# Fitting a helical minibinder to a carbohydrate sulfotransferase

This site on a carbohydrate sulfotransferase from Archosauria mixes exposed leucines with lysines, an arginine and small polar residues. The chemical problem is to cover nonpolar surface without stripping water from charged groups that then find no partner. The structures and binding effects described here are computed, so experiments could tell a different story.

Target sequence: MVSSSFLVAGGFPDPAEDWLAIQNDRKSTLASVCLKNSLLKLRSKLDSQVASQLFVEHRHKFIYCEVPKVGCSNWKRTIFLLQADLNAEASEIEHDHIHQTSVIKRLVAYPPAMQKQFLNNYTKVMFTRHPFERLVSAYRDKLLHSEPFYSGTVADEIKAMFRKNKNSSGKVSFQEFVNFIVAKPPNSLDIHWKPMFLLCDPCNIHYDILGKYETLRLDSEHVLEAIGAPKSLHFPDLKRYGSEKRTNGDITLEYLRQLNSEQIEKIKKLYQMDFFLFNYTMEYEDYFSLND

Starting binder: MSSSSSELKKEILEEIADEFEAFNNAIELFLRAMARSSSSSSSSSRSSNGENVRSFLRYLKAYAEKMRELAQEFLKIFR

The two are predicted to dock like this:
Amino acid sequence: MVSSSFLVAGGFPDPAEDWLAIQNDRKSTLASVCLKNSLLKLRSKLDSQVASQLFVEHRHKFIYCEVPKVGCSNWKRTIFLLQADLNAEASEIEHDHIHQTSVIKRLVAYPPAMQKQFLNNYTKVMFTRHPFERLVSAYRDKLLHSEPFYSGTVADEIKAMFRKNKNSSGKVSFQEFVNFIVAKPPNSLDIHWKPMFLLCDPCNIHYDILGKYETLRLDSEHVLEAIGAPKSLHFPDLKRYGSEKRTNGDITLEYLRQLNSEQIEKIKKLYQMDFFLFNYTMEYEDYFSLND
Amino acid sequence: MSSSSSELKKEILEEIADEFEAFNNAIELFLRAMARSSSSSSSSSRSSNGENVRSFLRYLKAYAEKMRELAQEFLKIFR
């Protein structure tokens, strides 16, 4: 599909060549930032935390790095269908089947020699999202919903650190949440707000495709084509949870405006490498205007 | 005893192989970084090329020092 037989009259670019050019630009930017910031490791042994983020699909020889809040639920549904060689729409998979995605093997479950074989021979994919939009999405999903672990244990820890009345009622504010995450070493953070480059280690794993949440359907369709997925298998639309809107630019700005300048500087520092590696702007209002 | 020595030699050789794989990764990243610069003739791309080369040479120096260290460890246990 990338053959030169697709000539476009009138000077319009070939859509397939445009996507490949975008991919090459993403990979070149990432590689340059990796080199300039000394992020390359001197040995290839894979960190088990990173290996635990990688789903392995053997039928199509595909590895997907799980980054929360960048469309991973839909990708888990799609991997389930790919692994089972089903032609059903991923959107038709019930929510209960998503809970069974724990049976999709992660790279960490294999001996190190097999991990190297899969990484060398399988198509490797990761997706990213604007770091501030992802952060707000994670807060809304985990701290504002009644998730037992997050609304209990994590929320109680945050309240204990920052409230005079440690048993006070009410939900954790976004400001308290930000103070909590910037106070911890980045490598110790929960996967829902840990920097994406620490989850997937893109300087030391050669991802074949660098997708973005901002172009999720287009990038995901190209992944499915690249791995030889059945043409009847389509990447599903993102689902809503009840009446709540998905985190978008307006919602993200609403939350960011709750932070003072010191808090903004701290999250810019926390996600600095994500901004550079994946070519996102730290000035979200400028970013939102460009993607409007 | 002899099997213990044989296992240590195997472990060091495997670490050396791991470092070769890491070096191959670094070369691929360097080629990816330079590929954008090759397809573009902008002055920004040429300045970035110089920085990419210097950064890769720093990595290459660190890699050479690591491989020397591993070779020295291997020689200490080789009879």

The 79-residue binder meets the target with two helices. Each candidate makes one replacement in the template, the best design so far, and is compared with it.

## Along the first helix

Ala33Tyr is expected to reduce affinity sharply. The binder's alanine rests against target Ala31 and Ser32, whereas the tyrosine variant cannot be placed reliably. A space suited to a methyl group probably has no room for a ring.

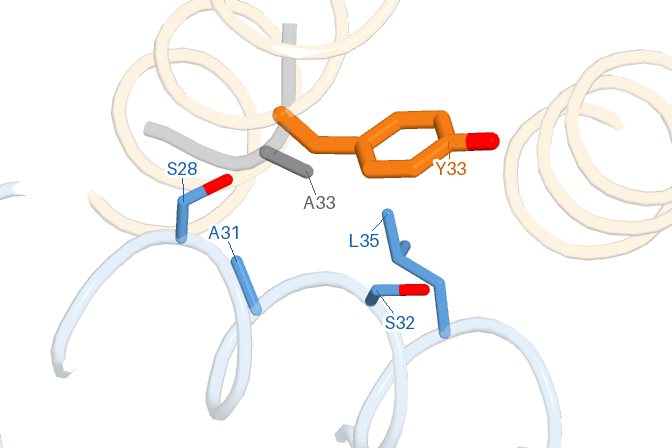
Ala33Tyr near target Ala31 and Ser32, with the old side chain gray, the new one orange and target residues blue. Only one of the repeated predictions is pictured each time, with dashes for its possible hydrogen bonds; the text counts only contacts that most of the models share.

With Asp18Tyr, predicted binding is much weaker. The aspartate forms a salt bridge with target Lys116, and its backbone hydrogen-bonds to target Ser44. No dependable complex emerges with tyrosine, which may suffer from both lost charge and added bulk.

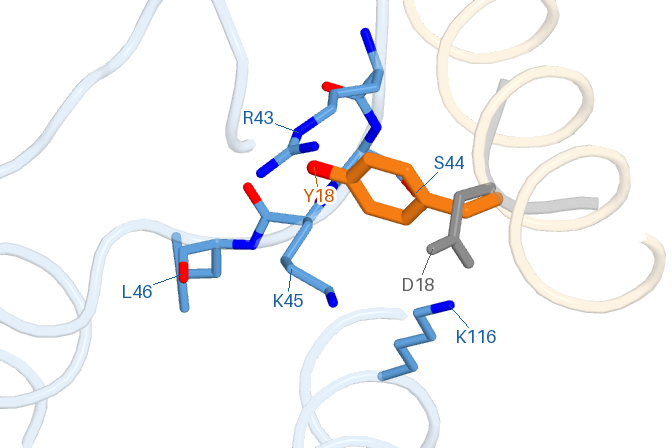
Asp18Tyr laid onto the template's pose, near target Arg43, Ser44 and Lys116.

Leu29Ser weakens predicted binding. Leucine lies among target Ala31, Leu40, Cys203 and His206. The variant's placement is uncertain, but a short, polar serine presumably covers this largely nonpolar patch poorly.

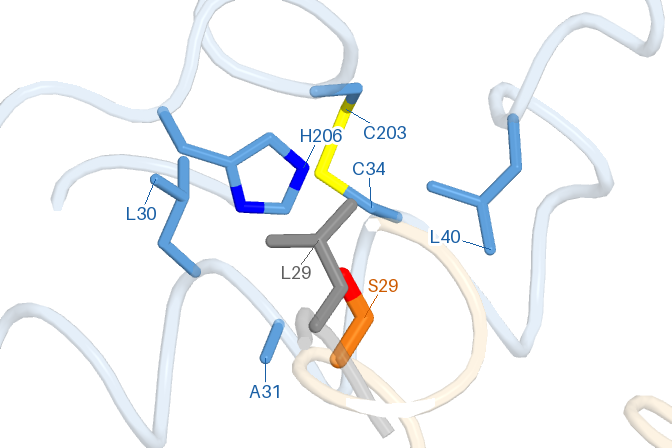
Leu29Ser among target Ala31, Leu40, Cys203 and His206.

Glu19His brings a large drop in expected affinity. Glutamate lies against target Leu42 and Arg43, and a flexible acid plausibly suits that positive neighborhood better than a mostly neutral ring. The histidine's own contacts remain unresolved.

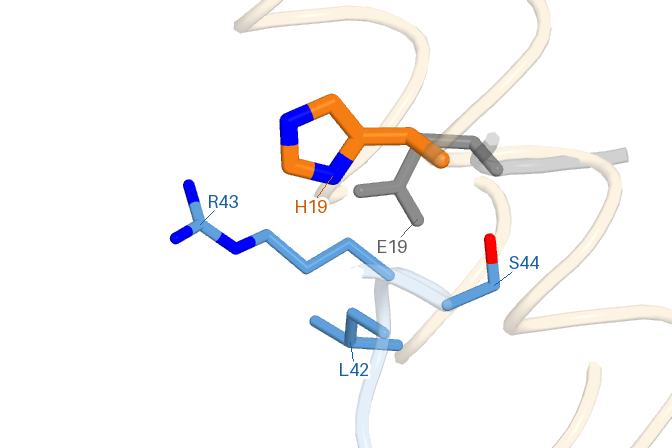
Glu19His overlaid on the template's pose, beside target Leu42, Arg43 and Ser44.

## The target loop around Leu40 and Leu42

Tyr59Met, on the second helix, leaves predicted binding about the same. Tyrosine touches target Leu40 and Leu42 and hydrogen-bonds to the Lys41 backbone; methionine keeps only the Leu40 contact. Some first-helix contacts also shift or disappear, yet a flexible nonpolar chain seems adequate here.

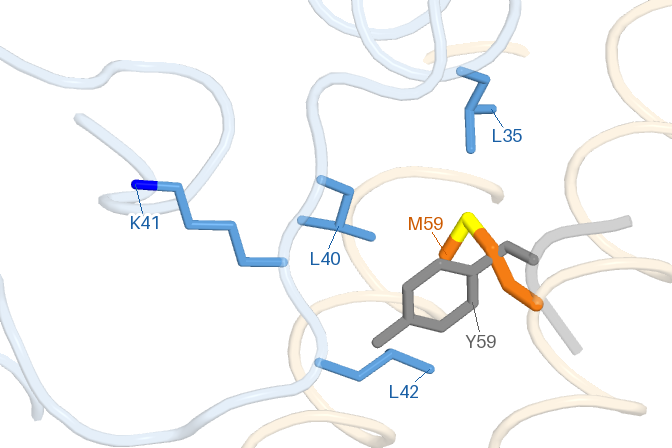
Tyr59Met beside target Leu40, Lys41 and Leu42.

Tyr59Phe likewise has little effect on expected affinity. Phenylalanine retains both leucine contacts but gives up the hydrogen bond. Together, these candidates suggest that nonpolar coverage matters more than the hydroxyl. The template keeps Tyr59.

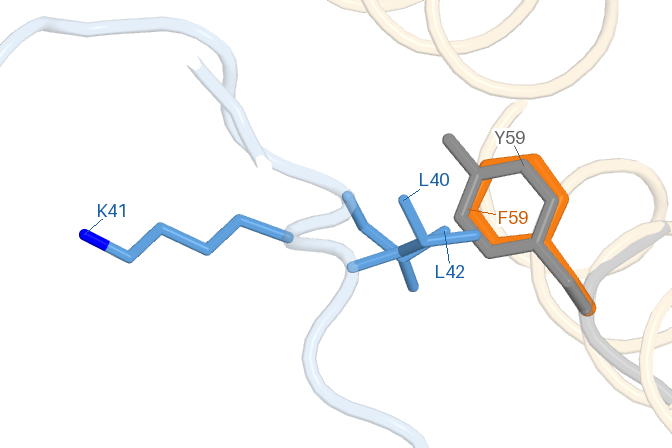
Tyr59Phe beside target Leu40, Lys41 and Leu42.

## Contacts near target His206, Leu35 and Ser44

Glu28Pro is expected to reduce affinity greatly. This first-helix glutamate leans on target His206 and hydrogen-bonds to it, while the proline variant has no trustworthy bound arrangement. Proline cannot make that side-chain bond and, lacking a backbone NH, probably disturbs the helix too.

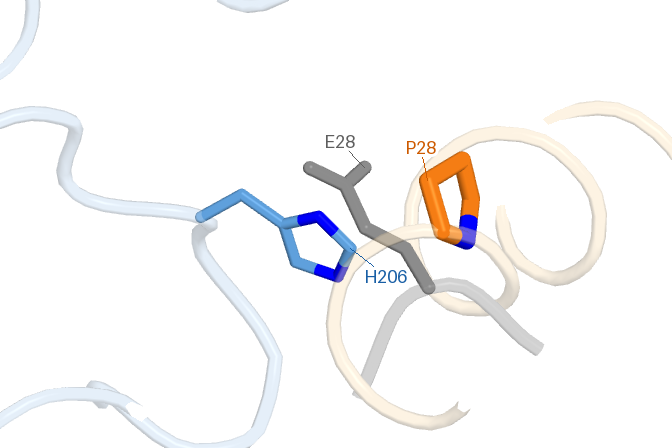
Glu28Pro superimposed on the template's pose, next to target His206.

For Ser55Tyr, predicted binding is far weaker. The small second-helix serine sits directly against target Leu35. Tyrosine might crowd this close approach, although the variant's position is too uncertain to confirm a clash.

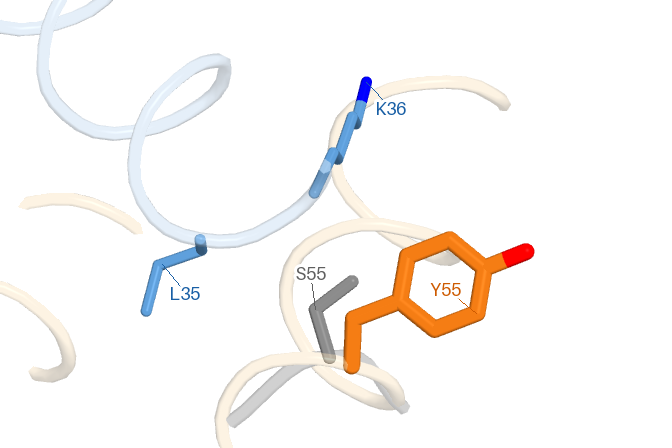
Ser55Tyr laid onto the template's pose, near target Leu35 and Lys36.

Glu21Tyr also lowers expected affinity steeply. Glutamate, on the first helix, hydrogen-bonds to target Ser44; with tyrosine, no convincing complex is found. The rigid ring may be unable to reproduce that polar contact.

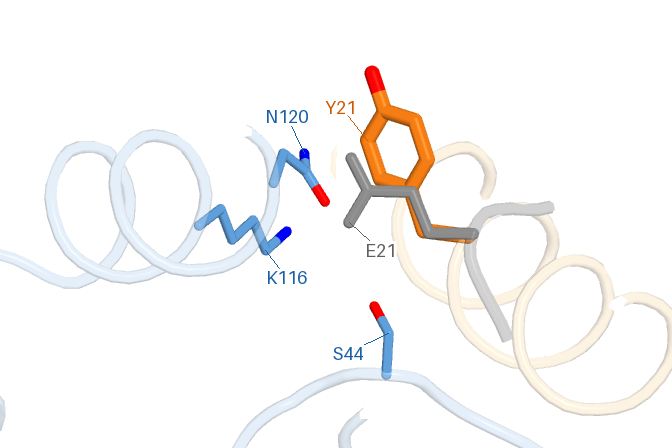
Glu21Tyr overlaid on the template's pose, near target Ser44, Lys116 and Asn120.

Glu28Ser makes predicted binding weaker. Its contacts cannot be assigned reliably, but serine is probably too short to engage target His206 as glutamate does. With serine and proline both unfavorable, the glutamate side chain itself appears useful.

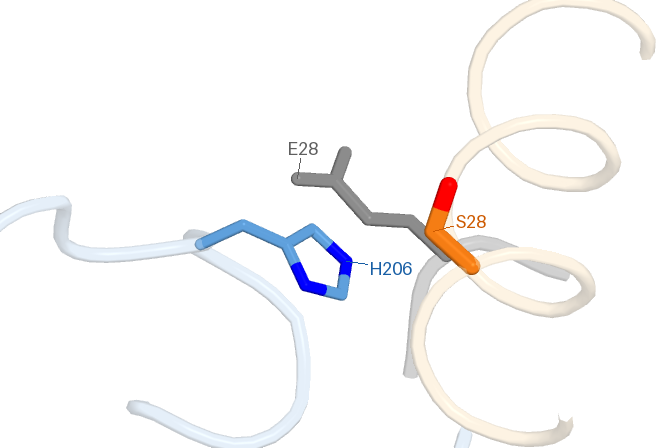
Glu28Ser next to target His206.

## The ends of the first helix's binding face

Ala33Ser leaves expected affinity essentially unchanged, and alanine stays. Serine preserves the contacts with target Ala31 and Ser32. Elsewhere, binder Arg36 leaves target Ser28, and binder Lys66 approaches the like-charged target Arg43. Set beside the tyrosine result, this suggests that size matters more than polarity at position 33.

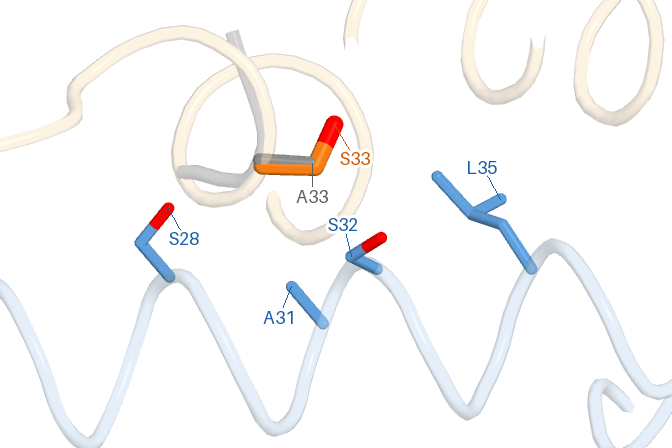
Ala33Ser near target Ala31 and Ser32.

Glu15Asp is expected to enhance affinity. Glutamate only grazes target Arg43, whereas aspartate settles against it and forms a salt bridge. The shorter chain apparently positions the same charge better, even as binder Asn25 loses a hydrogen bond to target His206 and binder Arg36 parts from target Ser28. This candidate becomes the template.

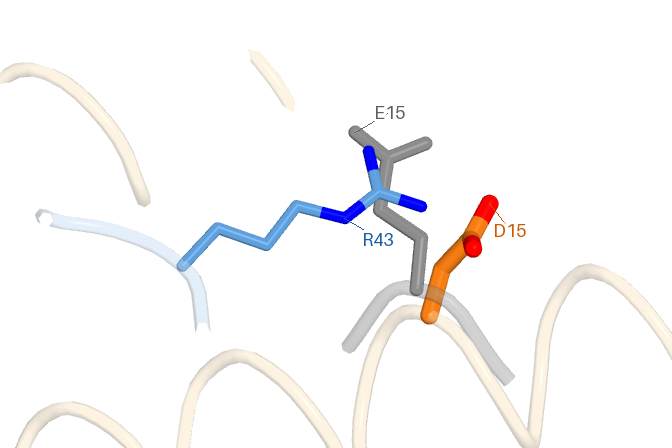
Glu15Asp beside target Arg43.

Arg32Lys gives weaker predicted binding than this new template. Arginine lies along target Lys27 despite their like charges and hydrogen-bonds to the target's Tyr207 backbone. Lysine loses these contacts, keeping only a bond from its own backbone to target Ser28. Binder Asp15 and Phe56 also lose packing, and gains elsewhere, including a salt bridge from binder Glu21 to target Lys116, seem not to compensate. Arg32 stays.

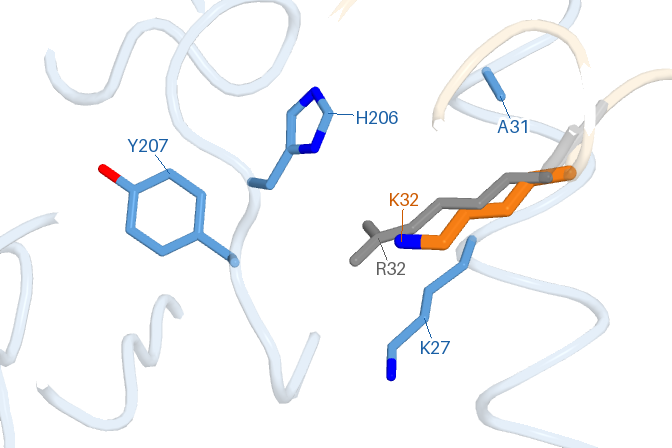
Arg32Lys near target Lys27, Ala31 and Tyr207.

## The target helix from Lys27 to Lys36 and its neighbors

With Asn52Ile, predicted binding is much stronger. This second-helix asparagine touches and hydrogen-bonds to target Ser32; isoleucine instead lies against target Leu35 and Lys36. Its branched hydrocarbon probably suits the leucine and the nonpolar stem of the lysine, and costs less to remove from water than an amide.

The binder's acids also exchange salt-bridge partners: Asp15 moves from target Arg43 to Lys116, and Asp18 does the reverse. The gain may therefore extend beyond local packing. Ile52 joins Asp15 in the template.

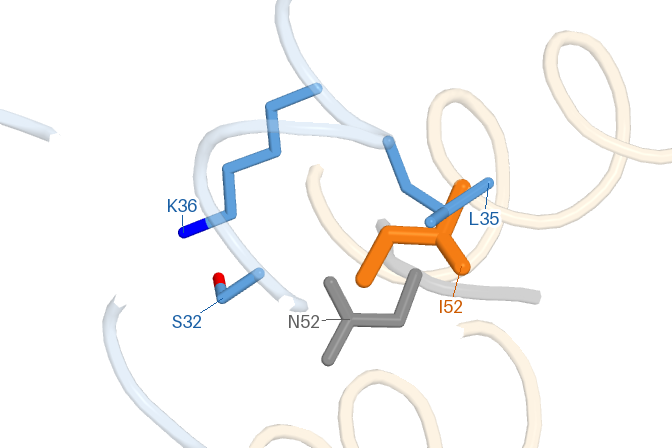
Asn52Ile beside target Ser32, Leu35 and Lys36.

Leu29Gln is expected to reduce affinity. In this template, leucine contacts target Ala31 and Cys203. Glutamine keeps Ala31 but trades Cys203 for packing and a hydrogen bond with His206. As with serine, a polar group seems a poor substitute for nonpolar coverage, so Leu29 remains.

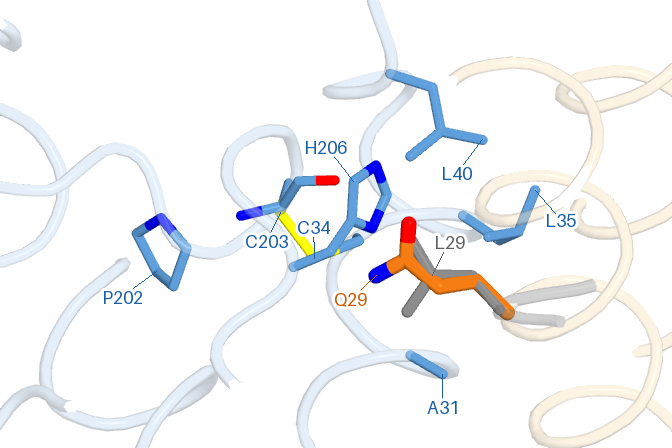
Leu29Gln among target Ala31, Cys203 and His206.

Arg32Leu makes little difference to predicted binding and is not adopted. Leucine maintains contact with target Lys27, removes the like-charge pairing and reaches target Ala31. Lysine, tried on an earlier template, loses the Lys27 contact, so packing may matter more here than positive charge.

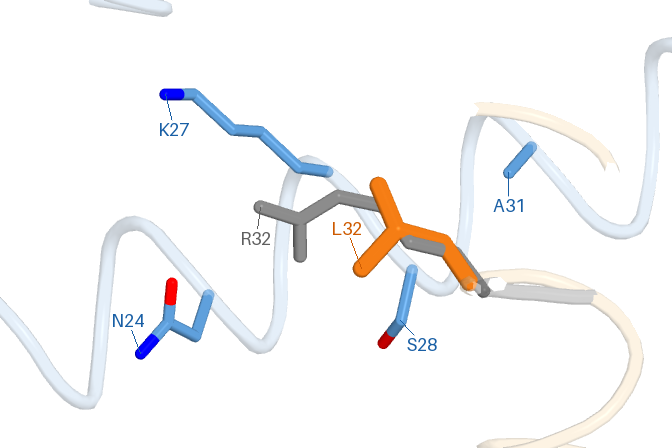
Arg32Leu near target Lys27 and Ala31.

Asn25Trp holds expected affinity about level. Both side chains rest on target His206, and the larger ring finds no additional partner. Binder Arg32 gains a hydrogen bond to target Asn24 while binder Leu29 loses target Cys203, changes that may offset each other. The template keeps Asn25.

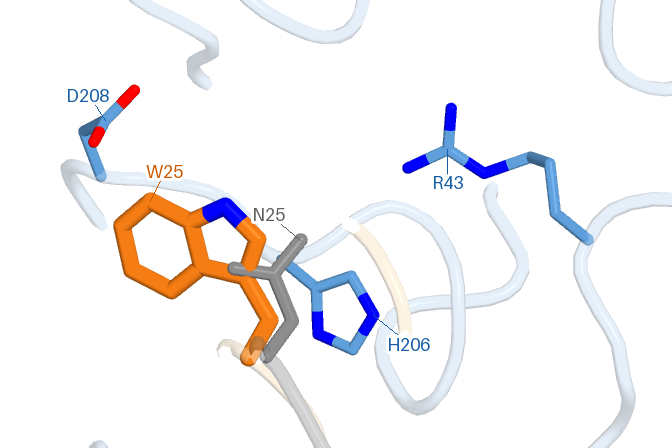
Asn25Trp near target Arg43, His206 and Asp208.

## The interface as a whole

The best design carries Glu15Asp and Asn52Ile, and its predicted binding is much stronger than that of the starting binder, with a confidently modelled interface.

Final binder: MSSSSSELKKEILEDIADEFEAFNNAIELFLRAMARSSSSSSSSSRSSNGEIVRSFLRYLKAYAEKMRELAQEFLKIFR

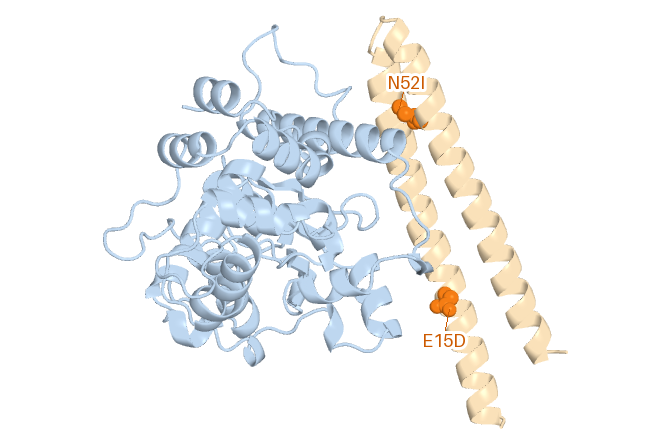
The final complex, with the target pale blue, the binder pale orange and the side chains from Glu15Asp and Asn52Ile as orange spheres.

The predictions favor nonpolar binder side chains over the target's nonpolar patches: isoleucine at 52 against Leu35 and Lys36, leucine at 29 against Ala31 and Cys203, and tyrosine, phenylalanine or methionine at 59 by Leu40. They also favor acids along the first helix, with Asp15, Asp18 and Glu19 facing target Arg43 and Lys116, Glu21 by target Asn120, and Glu28 reaching target His206.

Binder position 32 accepts arginine or leucine against target Lys27, and position 25 tolerates tryptophan, while 33 and 55 appear best kept small. The predictions argue against tyrosine at those close approaches, aromatic rings in place of acids, proline or serine at 28, lysine at 32, and polar residues at 29, even one that adds a hydrogen bond.